A lone tryptophan sits among valines, a leucine and several charged side chains on a helical face of the target, a hemerythrin domain-containing protein from Brachymonas. That face was the site for a 66-residue minibinder. All structures and outcomes here were computed rather than measured, and real binding may differ.

Target sequence: MSTLVWSDDLALGIEQMDQTHVEFVELRNAVEAATDEQLLQRWKDLIDHTQIHFDNEDKWMRDTNFAASNCHTTHHKAVLDVMREGLNYGLKGHFVVVRKMNAELATWFPQHADTMDAALSDYLKRIGYDTATGQIAHPEAMPGGQIHGCSGNTDTDLVATEPAEAASSCGH

Starting binder: SDDRLREILYELLDGAPPDQQESFSREREEIFDEFDEVEEGDDDDDEEEEVVEKMIVLLFELLRAQ

Modelled complex:
């Protein structure tokens, strides 16, 4: 039993992302409910939607130089590659492989959304990235454009500004 | 030599923290040994399905652990 239920707890506050996530849940559940005769077409539909879904998020990460993009896009590629291999098995008649992958997606998706997509969503909101236009309202909040990749991830510089001492009393 | 799920698992493990790599590497080795026995080409499709399902579970466990 692997039914995934949409709830407002999954909403991250980026309209296009949230709509795509609702659609993912719907399509994944349609695969769950599929007969063997419907299974591979619905699995293809889910793959196609997921490809677009991840392409959009990967584009947003590129447009904004999101510091954790490497890990995030690696997971996107892995999930899509797994789903496509599942289609290959299904075309050979191994429907249980597809159904097992679909069950795993139900447990994977909420955690992926709550961790990786939430981190992306929070960043996009902070810099004022508009997913429809690609414009950035607060480019000064982005990383300084330094190349930080040689020895380590500089995500902590962006995320580890712990003191939101916005209430700092400077006055005036 | 054409096992895409095995290749995907290697890619995920390479990016994982070292302690996760060690723990998952033992489980991976057991599954890959089982898959190699099935790949001798003489086993039926049901055994291949069972090993593939184990690989799927491992892949998603690794994805969730990160």
């Amino acid at each position: 039993m692997s039914t995934l239920v949409w709830s407002d707890d999954l909403a991250l506050g980026i309209e296009q992302m949230d709509q795509t996530h609702v659609e993912f849940v719907e399509l994944r559940n349609a695969v769950e409910a599929a007969t063997d005769e419907q299974l591979l077409q619905r699995w293809k539909d889910l793959i196609d939607h997921t490809q677009i879904h991840f392409d959009n998020e990967d584009k947003w990460m590129r447009d904004t130089n999101f510091a954790a993009s490497n890990c995030h896009t690696t997971h996107h590629k892995a999930v899509l590659d797994v789903m496509r291999e599942g289609l290959n098995y299904g075309l050979k008649g191994h429907f249980v492989v597809v159904r097992k992958m679909n069950a795993e997606l139900a447990t994977w998706f909420p955690q992926h959304a709550d961790t990786m997509d939430a981190a992306l969503s929070d960043y996009l909101k902070r810099i004022g990235y508009d997913t429809a236009t690609g414009q950035i309202a607060h480019p000064e909040a982005m990383p300084g454009g330094q190349i930080h990749g040689c020895s380590g991830n500089t995500d902590t510089d962006l995320v580890a500004t712990e003191p939101a001492e916005a209430a700092s009393s400077c006055g005036h | 030599s054409d096992d895409r799920l095995r290749e995907i698992l290697y890619e995920l493990l390479d990016g994982a923290p070292p302690d996760q790599q060690e723990s998952f590497s033992r489980e991976r080795e057991e599954i890959f040994d089982e898959f190699d026995e099935v790949e001798e080409g003489d086993d039926d499709d049901d055994e291949e399905e069972e090993v593939v399902e184990k690989m799927i579970v491992l892949l998603f466990e690794l994805l969730r652990a990160q």

The starting binder, the first lead, met the target through its helices 1 and 3. Each design was made from the current lead.

## Design 1: G15K and V57E

Binder G15, in helix 1, had no steady contact, while V57, in helix 3, grazed target K100 and E104. The G15K/V57E variant gained predicted affinity and became the current lead. K15 rested against target T74, and E57 formed a salt bridge with target K100, despite lying near the negative E104. Either new contact may have helped, but the edits were not separated.

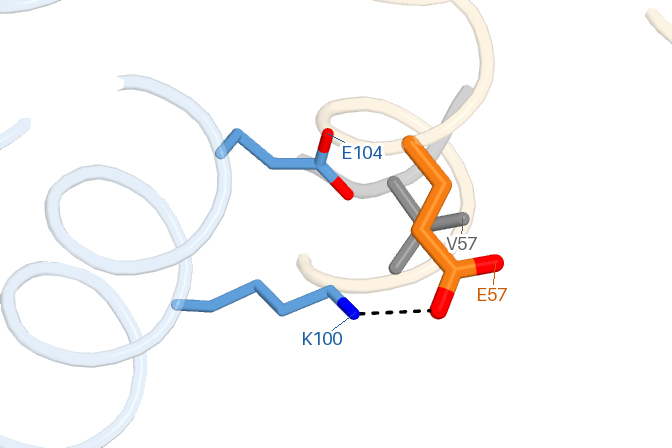
V57E with target K100 and E104, showing the old side chain in gray, the new in orange and target residues in blue. In every panel, a dashed line is a polar contact in that particular model; the text follows the consensus of the predictions, so the two can differ.

## Design 2: L5E and E11D

In binder helix 1, L5 lay against target E85, and E11 had no lasting partner. With L5E and E11D, the modelled grip was far worse. The binder shifted, E5 only brushed target Y89, and D11 found no partner. Placing a carboxylate near target E85 plausibly caused repulsion, though E11D may have contributed.

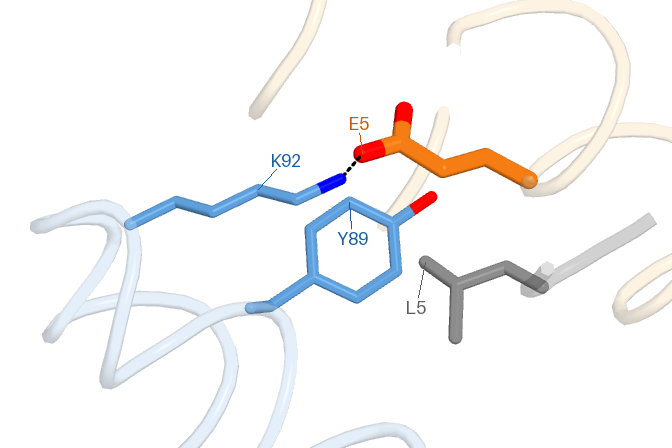
L5E with target Y89 and K92, the old binder overlaid on the new pose.

## Design 3: E39Q

Binder E39, in helix 2, made no stable contact. Against the current lead, E39Q tied on predicted affinity. Glutamine also stayed clear of the target, which probably explains why removing the charge mattered little.

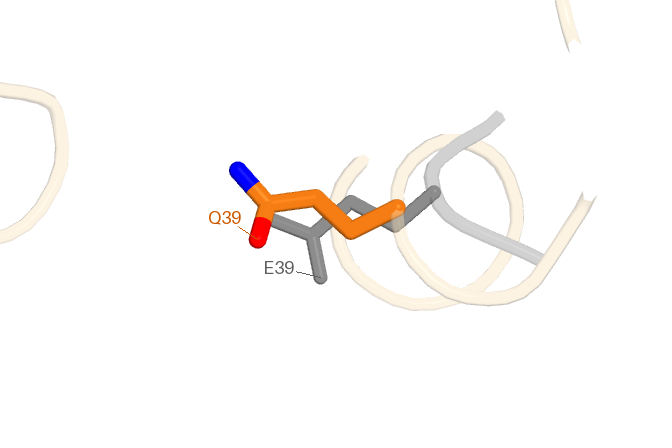
E39Q, with no target residue close enough to draw.

## Design 4: R4H and I56Q

Binder R4, in helix 1, formed a salt bridge with target D81 and touched E85; I56, in helix 3, leaned on target K100 and M101. With R4H and I56Q in place, the binder was predicted to fall far short of the current lead. H4 touched both acids without a salt bridge, and Q56 hydrogen-bonded to the backbone of target V97. A polar amide beside the greasy target M101 may have cost more than that bond repaid, though neither edit was tested alone.

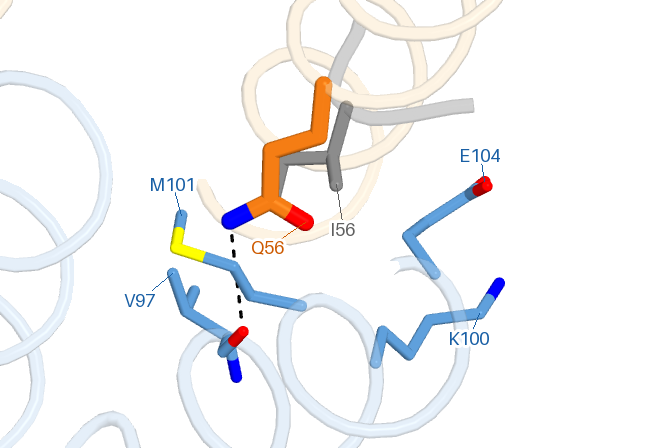
I56Q with target V97, K100, M101 and E104.

## Design 5: R4H and R64M

Binder R4 paired with target D81, while R64, in helix 3, formed a salt bridge with target E104 and contacted Q111. The R4H/R64M variant was expected to bind about as well as the current lead. H4 hydrogen-bonded to target E85, and M64 lay across target T107, W108 and Q111. Both salt bridges seemed replaceable, making I56Q the likelier cause of the previous loss.

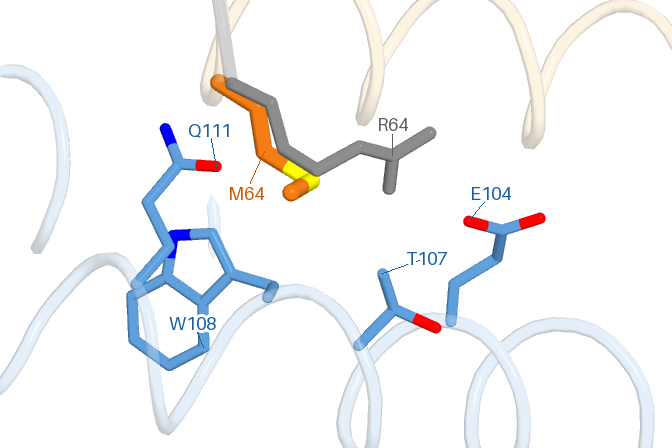
R64M with target E104, T107, W108 and Q111.

## Design 6: E57M

Binder E57 held a salt bridge with target K100. Predicted affinity for E57M stayed about the same. Methionine still lay along that lysine, suggesting that contact from a long side chain could serve as well as charge pairing.

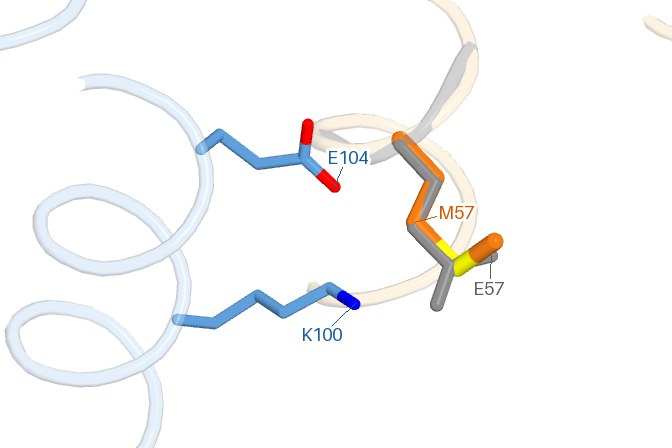
E57M with target K100 and E104.

## Design 7: F60K

Binder F60, in helix 3, nestled among target V82, E104, L105 and W108. The F60K variant lost a great deal of predicted affinity. No reliable pose emerged, so new contacts could not be read. The cost of burying a charge in this mostly nonpolar patch is a likely explanation.

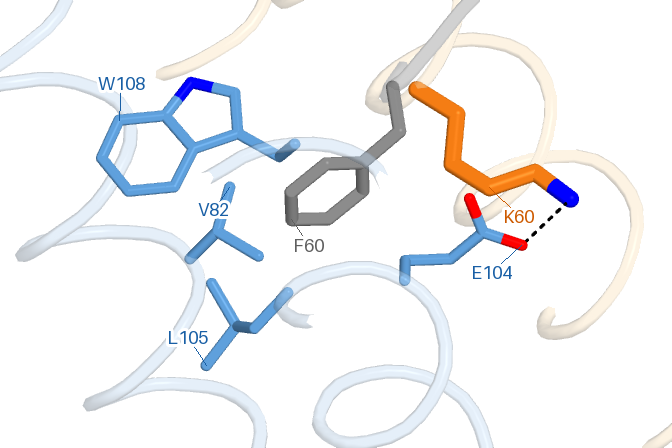
F60K with target V82, E104, L105 and W108.

## Design 8: R64Q

Binder R64 engaged target E104 and Q111. With R64Q, the computed grip was about the same. Q64 touched target W108 and kept the backbone hydrogen bond with Q111, again suggesting that the salt bridge was dispensable.

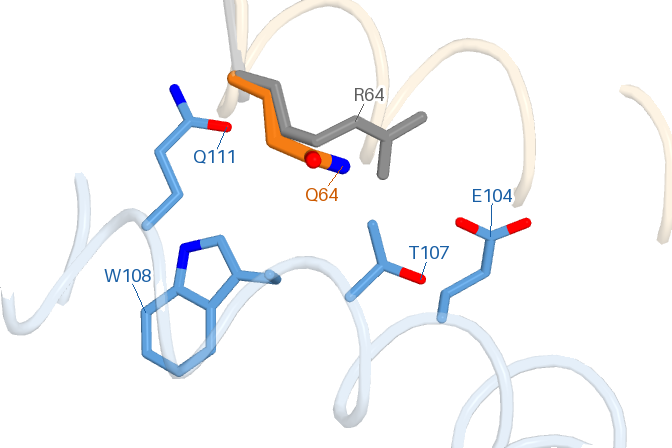
R64Q with target E104, T107, W108 and Q111.

## Design 9: E48L

Binder E48, in helix 3, only skimmed target Y89. Against the current lead, E48L won on predicted affinity and was carried forward. Leucine settled against target H94, while binder S1 and D2 lost their backbone hydrogen bonds with the target. A nonpolar side chain probably covered the histidine ring better than glutamate, which prefers to stay in water.

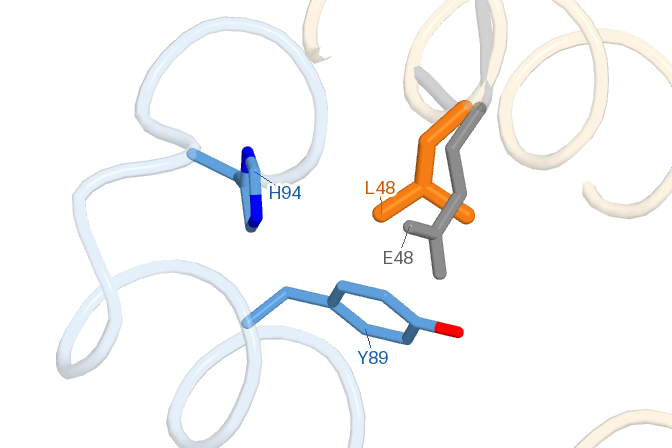
E48L with target Y89 and H94.

## Design 10: Q66L

Binder Q66, the last residue, lightly touched target C71 and M116. With Q66L in place, the binder was predicted to match the current lead. L66 reached target H75, but binder F60 lost contact with target V82, and binder R64 lost its hydrogen bond. Gains and losses may have cancelled.

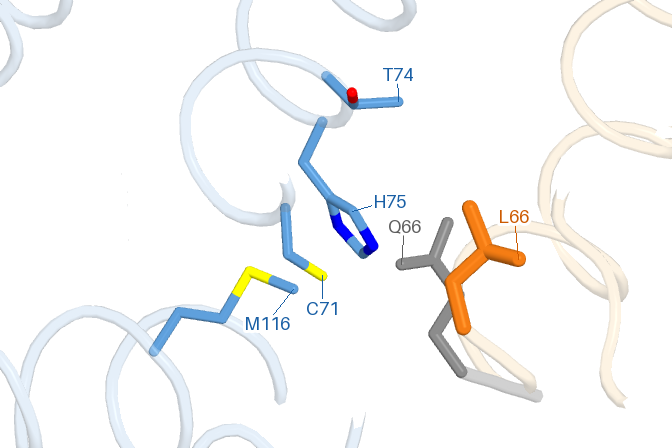
Q66L with target C71, T74, H75 and M116.

## Design 11: S1G and I56V

Binder S1, at the chain's tip, had no steady partner, and I56 touched target K100 and M101. The S1G/I56V variant was expected to bind as well as the current lead. G1 stayed free, and V56 kept both contacts, so a smaller hydrophobic side chain apparently sufficed.

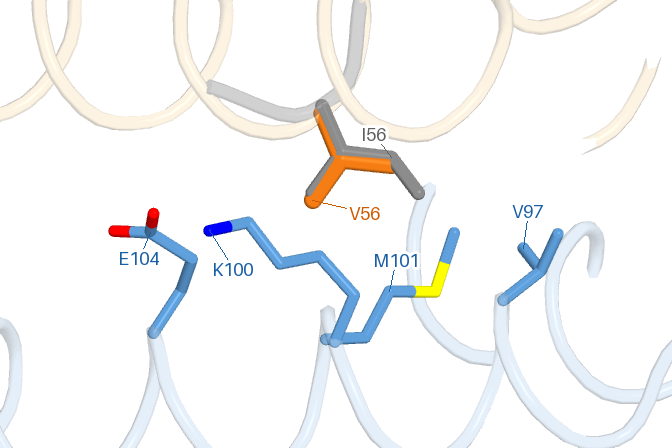
I56V with target V97, K100, M101 and E104.

## Design 12: E53L

Binder E53, in helix 3, rested on target K100. Predicted affinity for E53L was essentially unchanged. Leucine kept that contact and added target V96 and V97. The contacts do not explain why this extra packing brought no gain.

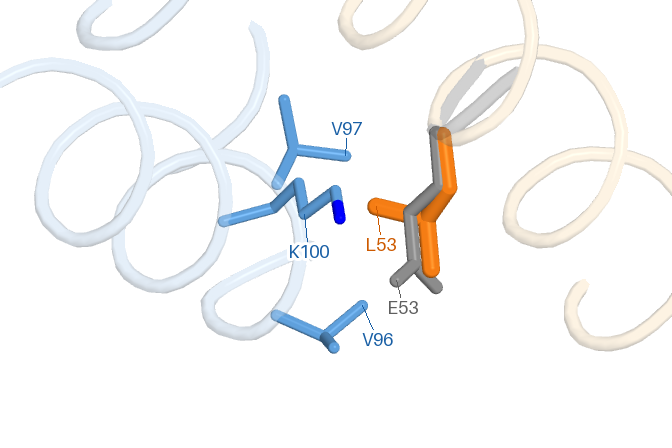
E53L with target V96, V97 and K100.

## Design 13: S1G

Binder S1, which lacked a stable contact, was now edited alone. The S1G variant kept its predicted affinity. Glycine merely grazed target E85, consistent with a chain end that contributed little.

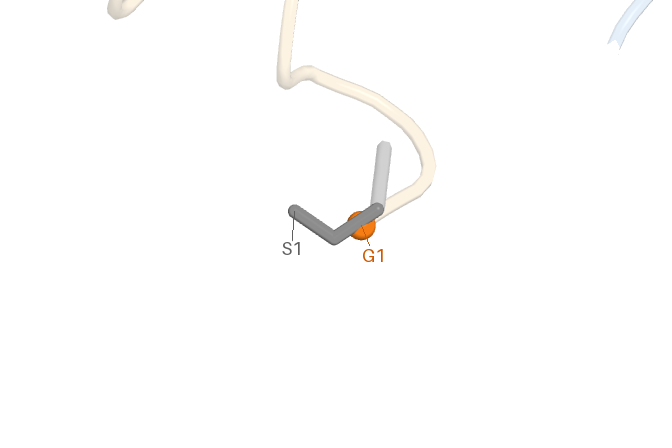
S1G, with no target residue near enough to show.

## Design 14: F60A

The ring of binder F60 contacted target V82, E104, L105 and W108. With F60A, the modelled grip was about the same. Alanine touched only target E104, so the contacts leave the tie unexplained. It suggests that lysine's penalty came from introducing a charge more than from removing the ring.

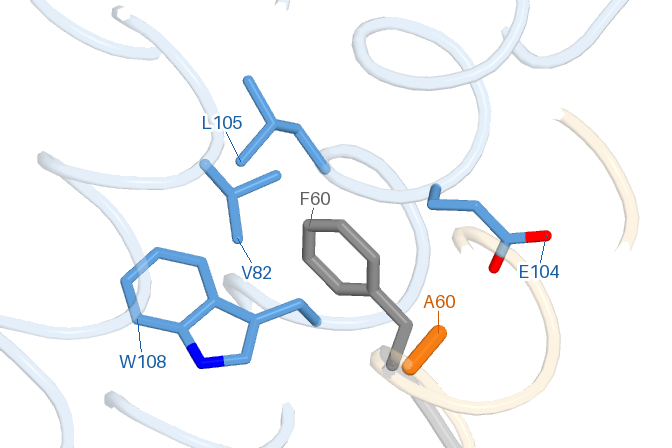
F60A with target V82, E104, L105 and W108.

## Design 15: E49Q and E57L

In binder helix 3, E49 hydrogen-bonded to target H94 and packed against it and V96, while E57 paired with target K100. Against the current lead, E49Q/E57L lost on predicted affinity. Q49 kept the hydrogen bond but no longer packed against the histidine, and L57 scarcely reached target K100 or E104. Branched leucine may have lacked methionine's reach, but either edit could be responsible.

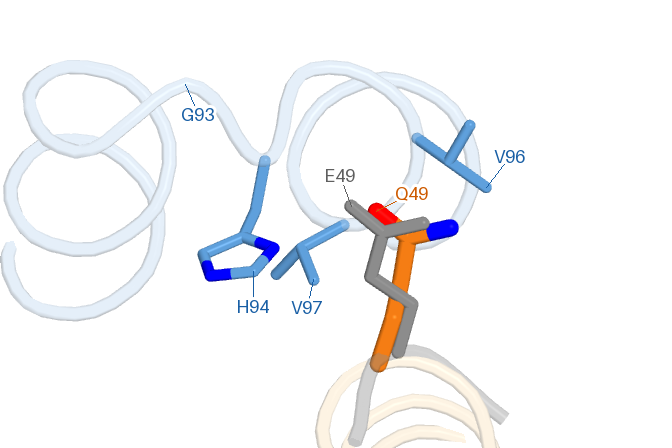
E49Q with target G93, H94, V96 and V97.

## Design 16: L59F and F60H

In binder helix 3, L59 brushed target V82, and F60 occupied the patch beside target W108. With L59F and F60H in place, the binder was predicted to underperform the current lead by a wide margin. The pose moved: F59 pressed into target V82, M83, M101, E104 and L105, H60 hydrogen-bonded to target E104, and binder R64 lost its salt bridge and hydrogen bond. Added bulk at 59, polarity at 60, or both may have displaced the helix.

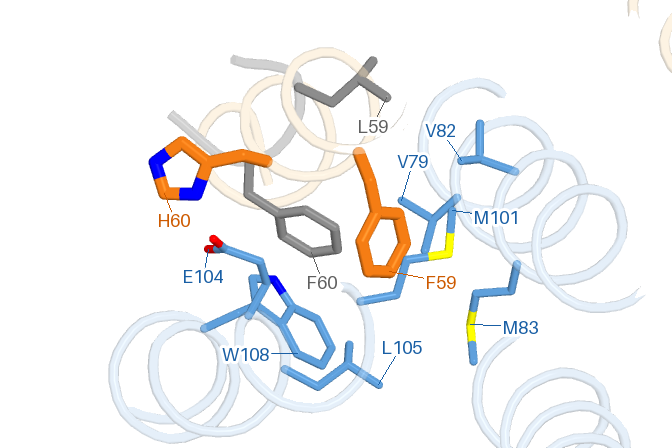
F60H and L59F with target V79, V82, M83, M101, E104, L105 and W108.

## Design 17: Q21R

Binder Q21, in helix 2, had no persistent contact. The Q21R variant was expected to bind as well as the current lead. Arginine found no partner either, probably because this position lay away from the interface.

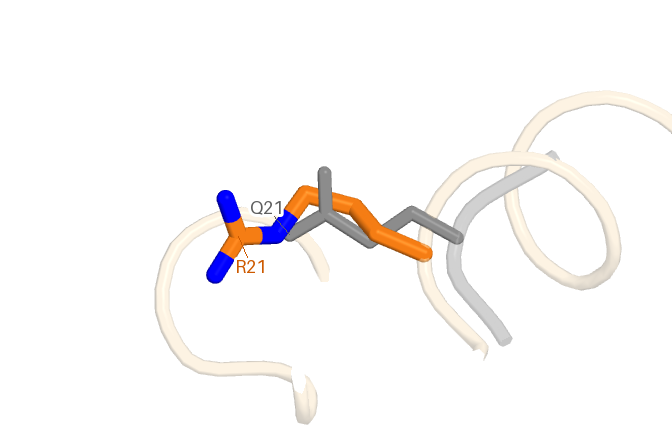
Q21R, with no target residue within drawing range.

## The final design

The best design overall was design 9, carrying G15K, E48L and V57E. Its predicted binding was better than the starting binder's, and its interface was modelled with confidence.

Final binder: SDDRLREILYELLDKAPPDQQESFSREREEIFDEFDEVEEGDDDDDELEEVVEKMIELLFELLRAQ

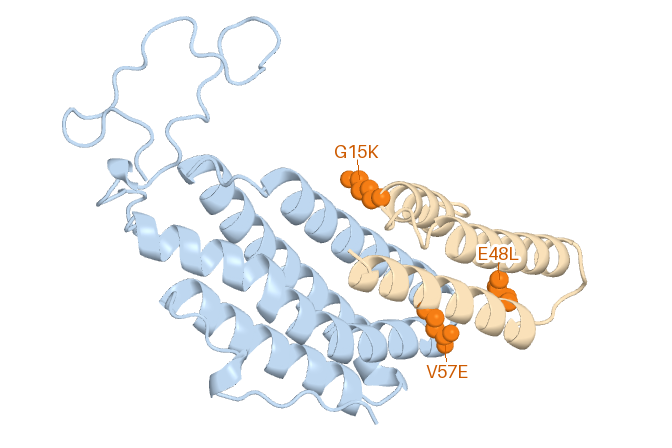
The final complex, with the target pale blue, the binder pale orange and side chains that differ from the start as orange spheres.

## What this target wants

The predictions favored a binder that laid helix 3 along the site, with nonpolar residues at 48, 52, 56, 60 and 63 spanning the surface from target H94 to W108. Leucine at binder 48 was the only gain traced to a single edit. Isoleucine or valine served at 56, and phenylalanine or even alanine at 60. In helix 1, binder L5 and I8 covered target V82.

Around that core, the predictions favored lysine at binder 15 together with a long side chain at 57, glutamate or methionine, reaching target K100. Binder position 64 accepted arginine, methionine or glutamine, and the edits in helix 2 and at the chain ends changed little.

The clearest thing to avoid was lysine at binder 60. The pairs L5E/E11D, R4H/I56Q and L59F/F60H were also strongly disfavored, and E49Q/E57L less so. Every large predicted loss involved replacing a hydrophobic interface residue with a polar or charged one, so the predictions favored keeping binder positions 5, 56 and 60 nonpolar.